# Mutations at a nanobody interface with D,D-heptose 1,7-bisphosphate phosphatase

The target is D,D-heptose 1,7-bisphosphate phosphatase, a bacterial enzyme. Its modelled binding site combines helical surfaces, a short strand and neighbouring loops. All binding effects and structures described here are predicted by computation; none is measured.

Target sequence: MVIENNIKRPAVFLDRDGTIIEDRGHLSRPSQVIFFTETVSALRRLNELFDLFIVTNQSGVAKGLLTMDDVGCVNGHVVSYLAECGIRITDIYVCPHDSSDNCECIKPKPYFLKKAEKEHGIDLSRSFAIGDHPHDVAFAENAGAHGIYVLTGHGMKHRHELSKEALIAAGIEAAADIICRSAAAGR

Starting nanobody (VHH) sequence: QVQLQESGGGLVQAGGSLRLSCTTSGRIPAGFALSWFRQAPGEEREFVGAIRTYNGRTDYADSVKGRFTISRDNAKNTFYLQMNSLKTEDTAVYYCAAQGLSSSFRAEDASYWGQGTQVTVSS

Computed backbone of the complex, before any changes:
Amino acid sequence: MVIENNIKRPAVFLDRDGTIIEDRGHLSRPSQVIFFTETVSALRRLNELFDLFIVTNQSGVAKGLLTMDDVGCVNGHVVSYLAECGIRITDIYVCPHDSSDNCECIKPKPYFLKKAEKEHGIDLSRSFAIGDHPHDVAFAENAGAHGIYVLTGHGMKHRHELSKEALIAAGIEAAADIICRSAAAGR
Amino acid sequence: QVQLQESGGGLVQAGGSLRLSCTTSGRIPAGFALSWFRQAPGEEREFVGAIRTYNGRTDYADSVKGRFTISRDNAKNTFYLQMNSLKTEDTAVYYCAAQGLSSSFRAEDASYWGQGTQVTVSS
């Protein structure tokens, strides 16, 4: 899509597992999806100010533990449930590769941020990524966006791998607090 | 299980147009794409284009960009491939498929396929 008005919009790029839903391993069915208690309220607040995206590495596909159908069914359930709650996900980006595949799309490579910028007119300098793994923070920073690390999911386990400058939130609602305060300050 | 059925194939002269249809057995989940592939004799199946069920955004192979258009009628559980300015090299069996969204559209990643419909473009 070509953006003729040249007005770019800020966005929040959400990791799926451990960030907006519980990380329960390689999810393959909608019935396995459990949203954190605060996910809906946090995402409503963010959606008032930002376009929302899901960006997820699904290495289980490359490992033969999941199919693309499984991934599609789970993602379809997640975005449909959020839509019922008044939350619009603008697009869903999935990397199905293993880290050893030398693909161009696996986080922390910023491929999907660049794709969102081109396809949806996103202003990455005013955008955030939220995730429970250090590669989710690096993903944002590799394209000039801002990373926020959450302690849900695997966040506590990998916290020591972060730089001392990293923004850390207890979960998705605290991450939304940081982001919304930044927007109020004119960022 | 998802079932897909193509229709609309046939013989057409170069420069002509043809519209293919693919009817699905039910609503395809939001996390999927609906795609078209084609296979000429002695060649591998090649990606033609896709439409994302969630937001309707389309993607096309470079070889068909500007000539082919994908659209969808959700009420009929049908999506279409409009082929304009057809060339003899477009001659192939065309297949519709359904697959979970990913970074690329590879034939090996699609789990549901139609039976195929022949398109023959004569000079």

Residues are numbered sequentially along each chain, not by an antibody scheme. All three binding loops of the starting nanobody reach the target. CDR1 lies against the helix bearing Asp69, Gly72 and Cys73, while CDR2 meets the loop from Ile89 to Asp91, along with Val79 and Glu119. CDR3 spans target Met68, Asp69, Val94, Cys105 and Phe112. Each step mutates the baseline, meaning the best design so far, and is compared with it.

## CDR2 and CDR1 at the Asp91 loop and Asp69 helix

Step 1 mutates asparagine 55 to arginine in CDR2, and predicted affinity is far lower. Asn55 hydrogen-bonds to target Asp91 and the backbone of Thr90, whereas the variant has no reliable binding pose. Although arginine could in principle pair with Asp91, its long side chain probably fits poorly where a short amide reaches the loop.

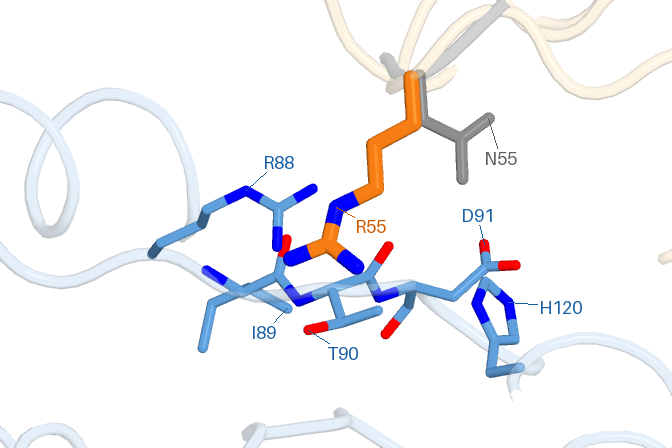
Asparagine 55 (gray) to arginine (orange), laid onto the baseline pose, with target Thr90, Asp91 and nearby residues in blue. Throughout, dashed lines are the polar contacts of just the one model drawn; the text counts only contacts that most of the models share.

Step 2 changes phenylalanine 32 to histidine in CDR1. Predicted affinity is higher, and the mutation enters the baseline. His32 keeps the packing that Phe32 makes against target Asp69, Gly72 and Cys73 and adds a hydrogen bond to Asp69. The gain plausibly comes from a ring that both covers the helix and offers its carboxylate a polar partner.

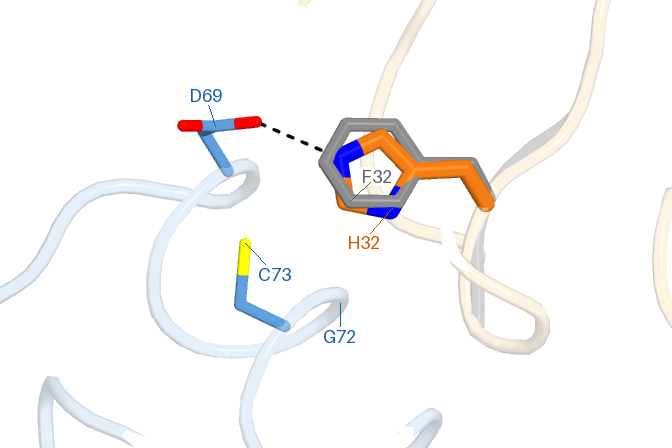
Phenylalanine 32 to histidine, beside target Asp69, Gly72 and Cys73.

Step 3, histidine 32 to tyrosine, gives a much lower predicted affinity. The histidine's bond to target Asp69 and its helix packing give way to a complex that cannot be modelled with confidence. Tyrosine also has a ring and can donate a hydrogen bond, so the contacts do not explain a drop this large.

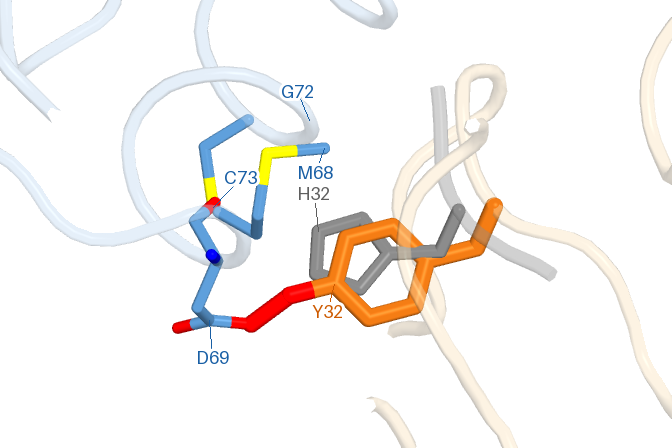
Histidine 32 to tyrosine, with target Met68, Asp69, Gly72 and Cys73.

Step 4 combines tyrosine 54 to glutamine with arginine 57 to lysine, and predicted affinity falls sharply. In the baseline, Tyr54 rests on target Val79 and Ile89 and bonds to the Ile89 backbone. Arg57 bonds to the backbone of target Glu119 and lies against Glu119 and His120. The variant has no dependable pose. Losing either the aromatic ring or the guanidinium group could be responsible.

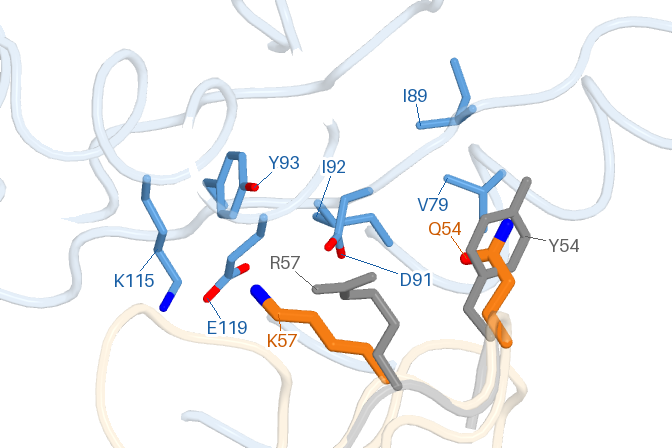
Tyrosine 54 to glutamine and arginine 57 to lysine, laid onto the baseline pose near target Val79, Ile89 and Glu119.

## The Val94 strand and its flanking surfaces

In step 5, CDR3 receives serine 103 to glycine and serine 104 to tyrosine. Predicted affinity rises, and both mutations are carried forward. Beforehand, Ser103 pairs backbone to backbone with target Val94 and touches Cys105 and Phe112, while Ser104 has no stable contact. Afterwards, binder Ser102 takes over the Val94 pairing and leaves target Met68. The Gly103 backbone bonds to target Lys115, and Tyr104 lies against Cys105, Tyr111 and Phe112.

CDR2 also adjusts: Arg52 settles against target Asp91 and is no longer near the like charge of Lys115, while Arg57 stops packing against Glu119. Glycine's flexibility may let the loop seat the tyrosine on a largely hydrophobic patch, but neither mutation is tested alone.

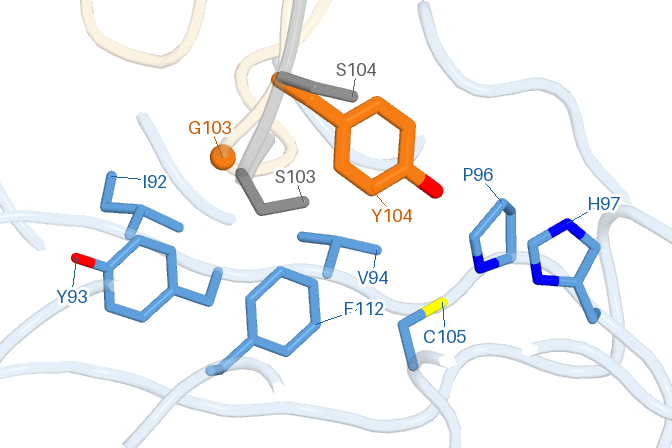
Serine 103 to glycine and serine 104 to tyrosine, with the earlier binder laid onto the new pose near target Val94, Cys105 and Phe112.

Step 6 pairs proline 29 to valine with histidine 32 to aspartate in CDR1; predicted affinity is far lower. Pro29 ordinarily touches target Cys73, and His32 bonds to Asp69, but the variant cannot be placed reliably. Repulsion between the new aspartate and target Asp69 is a likely contributor, and removing proline may also loosen the loop.

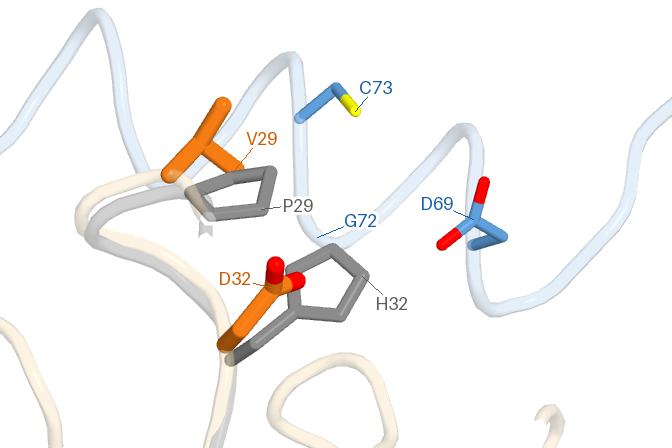
Proline 29 to valine and histidine 32 to aspartate, laid onto the baseline pose by target Asp69, Gly72 and Cys73.

With serine 102 to phenylalanine in step 7, predicted affinity drops steeply. Ser102 makes the backbone hydrogen bond to target Val94, and no trustworthy pose emerges once it is replaced. Such pairing brings the two chains close together, which may leave too little room for a bulky ring.

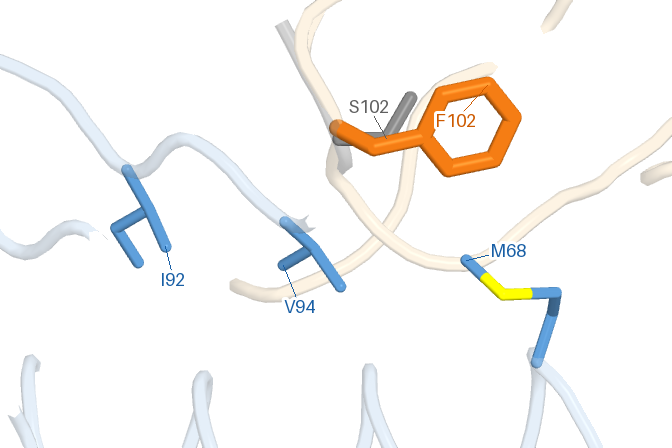
Serine 102 to phenylalanine, near target Met68, Ile92 and Val94.

Step 8 introduces asparagine 55 to histidine and glycine 100 to tyrosine. Predicted affinity is much lower. His55 retains the bond to the target Thr90 backbone and adds packing against Arg88 and Thr90. Where Gly100 only grazes target Met68 and Gly72, Tyr100 presses on Gly72, Cys73 and Gly76.

The nanobody shifts, making new contacts with target Ser80 and Ala83, but His32 loses its bond to Asp69, and binder Pro29 and Ala30 lose their helix packing. The tyrosine may be competing for surface that CDR1 already occupies, though His55 could also contribute. New contacts need not compensate for those they displace.

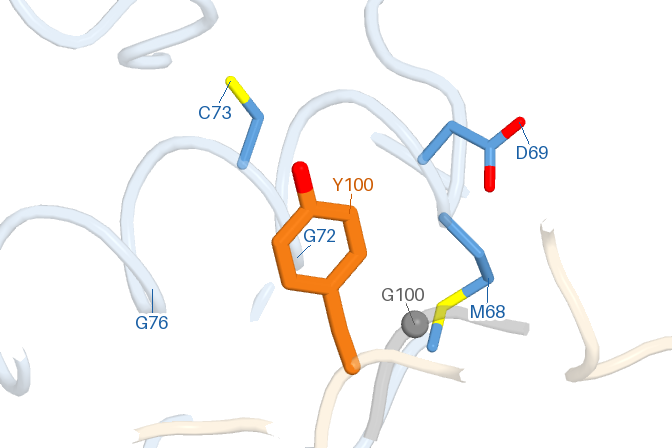
Glycine 100 to tyrosine, with target Met68, Gly72, Cys73 and Gly76.

Step 9 mutates tyrosine 54 to tryptophan, which lowers predicted affinity. In this baseline, Tyr54 sits against target Val79, Ile89 and Ile92 and hydrogen-bonds to the backbones of Ile89, Thr90 and Asp91. Trp54 packs against Val79, Asp91 and Ile92 but keeps only the Ile89 bond, and binder Tyr104 loses contact with target Tyr111. The indole apparently supplies hydrophobic surface without reproducing the bonding of the tyrosine hydroxyl.

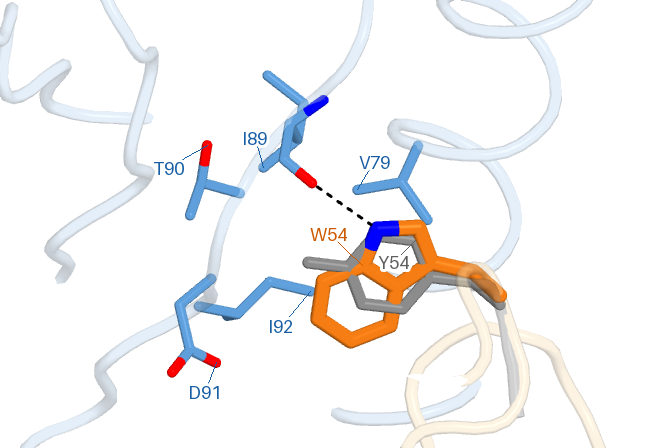
Tyrosine 54 to tryptophan, beside target Val79 and Ile89 through Ile92.

Step 10 joins serine 102 to threonine with tyrosine 104 to arginine, and predicted affinity is lower. Thr102 touches target Met68 but lacks the backbone pairing with Val94. Arg104 finds no lasting partner, vacating target Cys105, Tyr111 and Phe112, and binder Arg52 loses its packing against Asp91. A branched residue may disturb the strand pairing, and a flexible cation seems a poor match for the aromatic patch; their effects cannot be separated here.

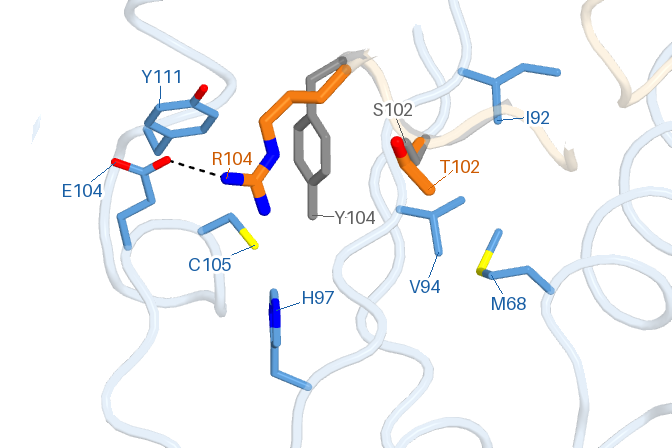
Serine 102 to threonine and tyrosine 104 to arginine, with target Met68, Val94, Cys105 and Tyr111.

## The Asp69 helix and neighbouring Ile92

Step 11 changes glycine 31 to glutamate and histidine 32 to leucine, leaving predicted affinity far lower. Gly31 only brushes the target helix, whereas Glu31 lies against Gly76 and Ser80. Leu32 cannot replace the histidine's bond to target Asp69 and makes no consistent contact. The pose moves: binder Asn55 and Leu101 gain hydrogen bonds, while Pro29, Ala30 and Arg52 lose packing. Added bulk at position 31 and loss of the ring at 32 may both unseat CDR1.

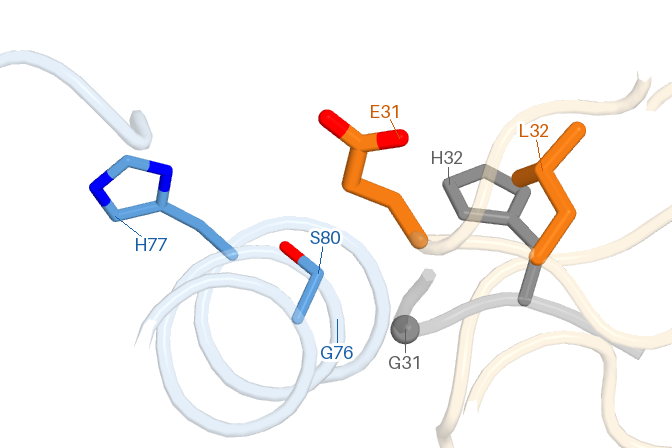
Glycine 31 to glutamate and histidine 32 to leucine, with the earlier binder laid onto the new pose by target Gly76, His77 and Ser80.

Step 12 changes glycine 100 to alanine and leucine 101 to isoleucine. Predicted affinity is higher, and this variant becomes the baseline. Ala100 turns a glancing contact with target Met68 into packing, and Ile101 rests on Ile92 as leucine does. Elsewhere, binder Asn55 gains a bond to the Ile89 backbone, Arg57 meets Thr90, and Ser102 packs against Val94. Together, these small changes in shape seem to tighten the existing fit.

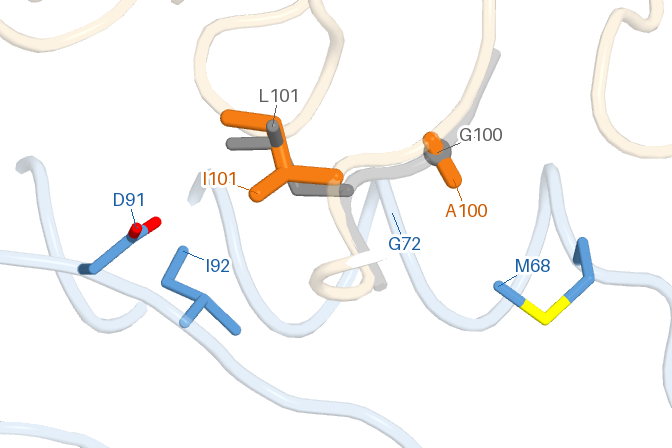
Glycine 100 to alanine and leucine 101 to isoleucine, near target Met68, Gly72 and Ile92.

After isoleucine 101 to proline in step 13, predicted affinity is much lower. Pro101 still touches target Ile92, and binder Gly103 gains a backbone bond to that residue. However, the His32 bond to target Asp69 disappears, as does the packing of Ala30 on Gly76 and Arg52 on Asp91. Proline's constrained backbone may reshape CDR3 enough to disturb how the other loops sit.

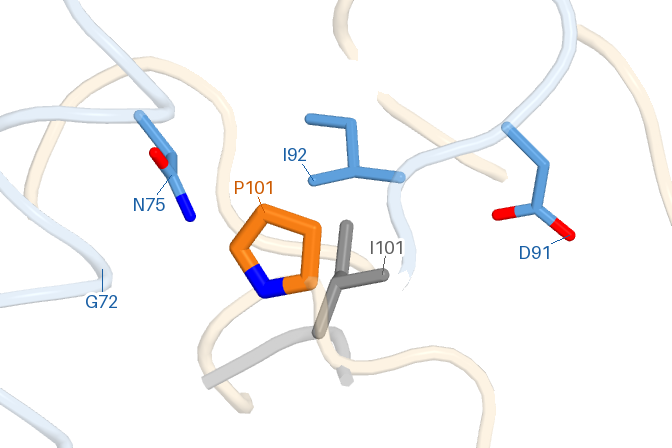
Isoleucine 101 to proline, with target Gly72, Asn75, Asp91 and Ile92.

## Around the charged residues of the site

Step 14 combines tyrosine 54 to glutamate with aspartate 59 to arginine, and predicted affinity falls a long way. Asp59 sits near the like charge of target Glu119, whereas Arg59 forms salt bridges with Asp91 and Glu119. Glu54, however, keeps none of the tyrosine's contacts. Binder Asn55 also loses its bonds to the target loop and Arg52 its packing there, although Arg57 gains a bond to Thr90. The cost of replacing a ring with an acid beside hydrophobic residues and Asp91 probably outweighs any benefit from the salt bridges.

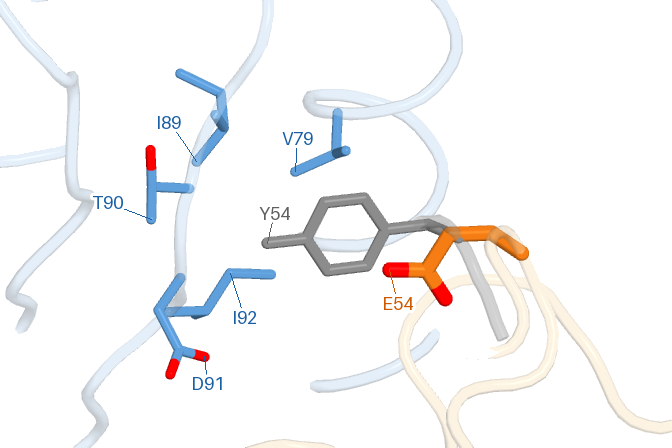
Tyrosine 54 to glutamate, beside target Val79 and Ile89 through Ile92.

Step 15 applies histidine 32 to tyrosine to the current baseline. Predicted affinity is essentially unchanged, and histidine is retained. Tyr32 both bonds to and packs against target Asp69, though it lacks the histidine's contact with Gly72. The contrast with step 3 suggests that tolerance at this position depends on the CDR3 mutations adopted in between.

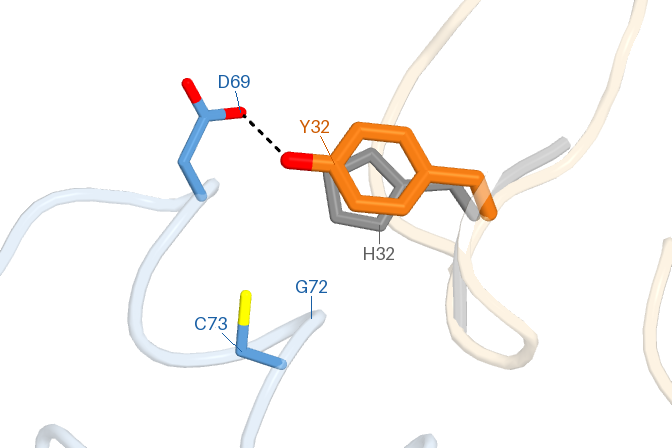
Histidine 32 to tyrosine, next to target Asp69, Gly72 and Cys73.

Step 16 mutates arginine 52 to tyrosine and glycine 103 to tryptophan; predicted affinity is far lower. In the baseline, Arg52 forms a salt bridge with target Asp91, and the Gly103 backbone bonds to Lys115. The variant's placement is uncertain. Tyrosine cannot supply the positive charge, and tryptophan may crowd a closely fitting stretch of CDR3, so either could account for the loss.

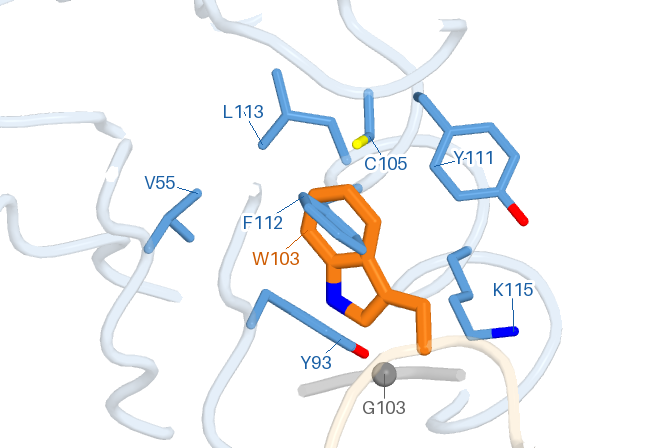
Glycine 103 to tryptophan, laid onto the baseline pose near target Tyr93, Phe112 and Lys115.

## The interface as a whole

The best design is the baseline from step 12. It carries phenylalanine 32 to histidine, glycine 100 to alanine, leucine 101 to isoleucine, serine 103 to glycine and serine 104 to tyrosine. Its predicted affinity is far higher than that of the starting nanobody, and its interface is modelled with confidence.

Final sequence: QVQLQESGGGLVQAGGSLRLSCTTSGRIPAGHALSWFRQAPGEEREFVGAIRTYNGRTDYADSVKGRFTISRDNAKNTFYLQMNSLKTEDTAVYYCAAQAISGYFRAEDASYWGQGTQVTVSS

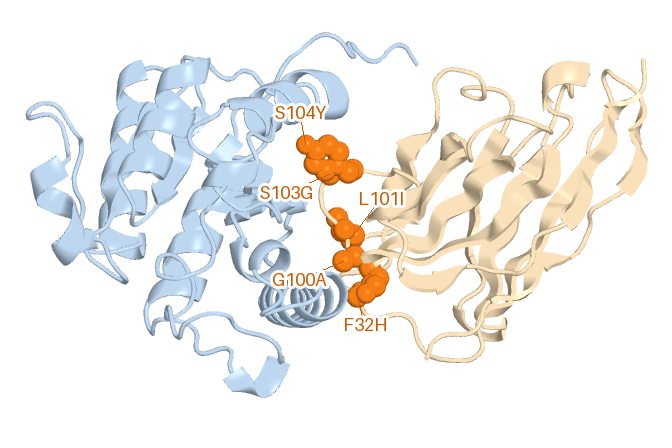
The final complex, with the target in pale blue, the binder in pale orange and side chains that differ from the start as orange spheres.

At the target's Asp69 helix, the predictions favor a hydrogen-bonding ring at binder position 32, alongside the bonds from Ser111 and Tyr112. Histidine serves, and tyrosine matches it only with the mutated CDR3. At the Asp91 loop, they favor the positive charge of Arg52, the short amide of Asn55 and the ring and hydroxyl of Tyr54. In CDR3, they favor small Ala100 against target Met68, aliphatic Ile101 against Ile92, compact Ser102 and Gly103 for backbone bonds to Val94 and Lys115, and aromatic Tyr104 against Cys105, Tyr111 and Phe112.

The predictions disfavor arginine at binder position 55, tryptophan at 54, proline at 101 and a large ring at 102. On the less direct evidence of paired mutations, they also disfavor acids at 31, 32 or 54 and bulky rings at 100 or 103. Overall, they favor added contacts that leave all three loops seated on the target.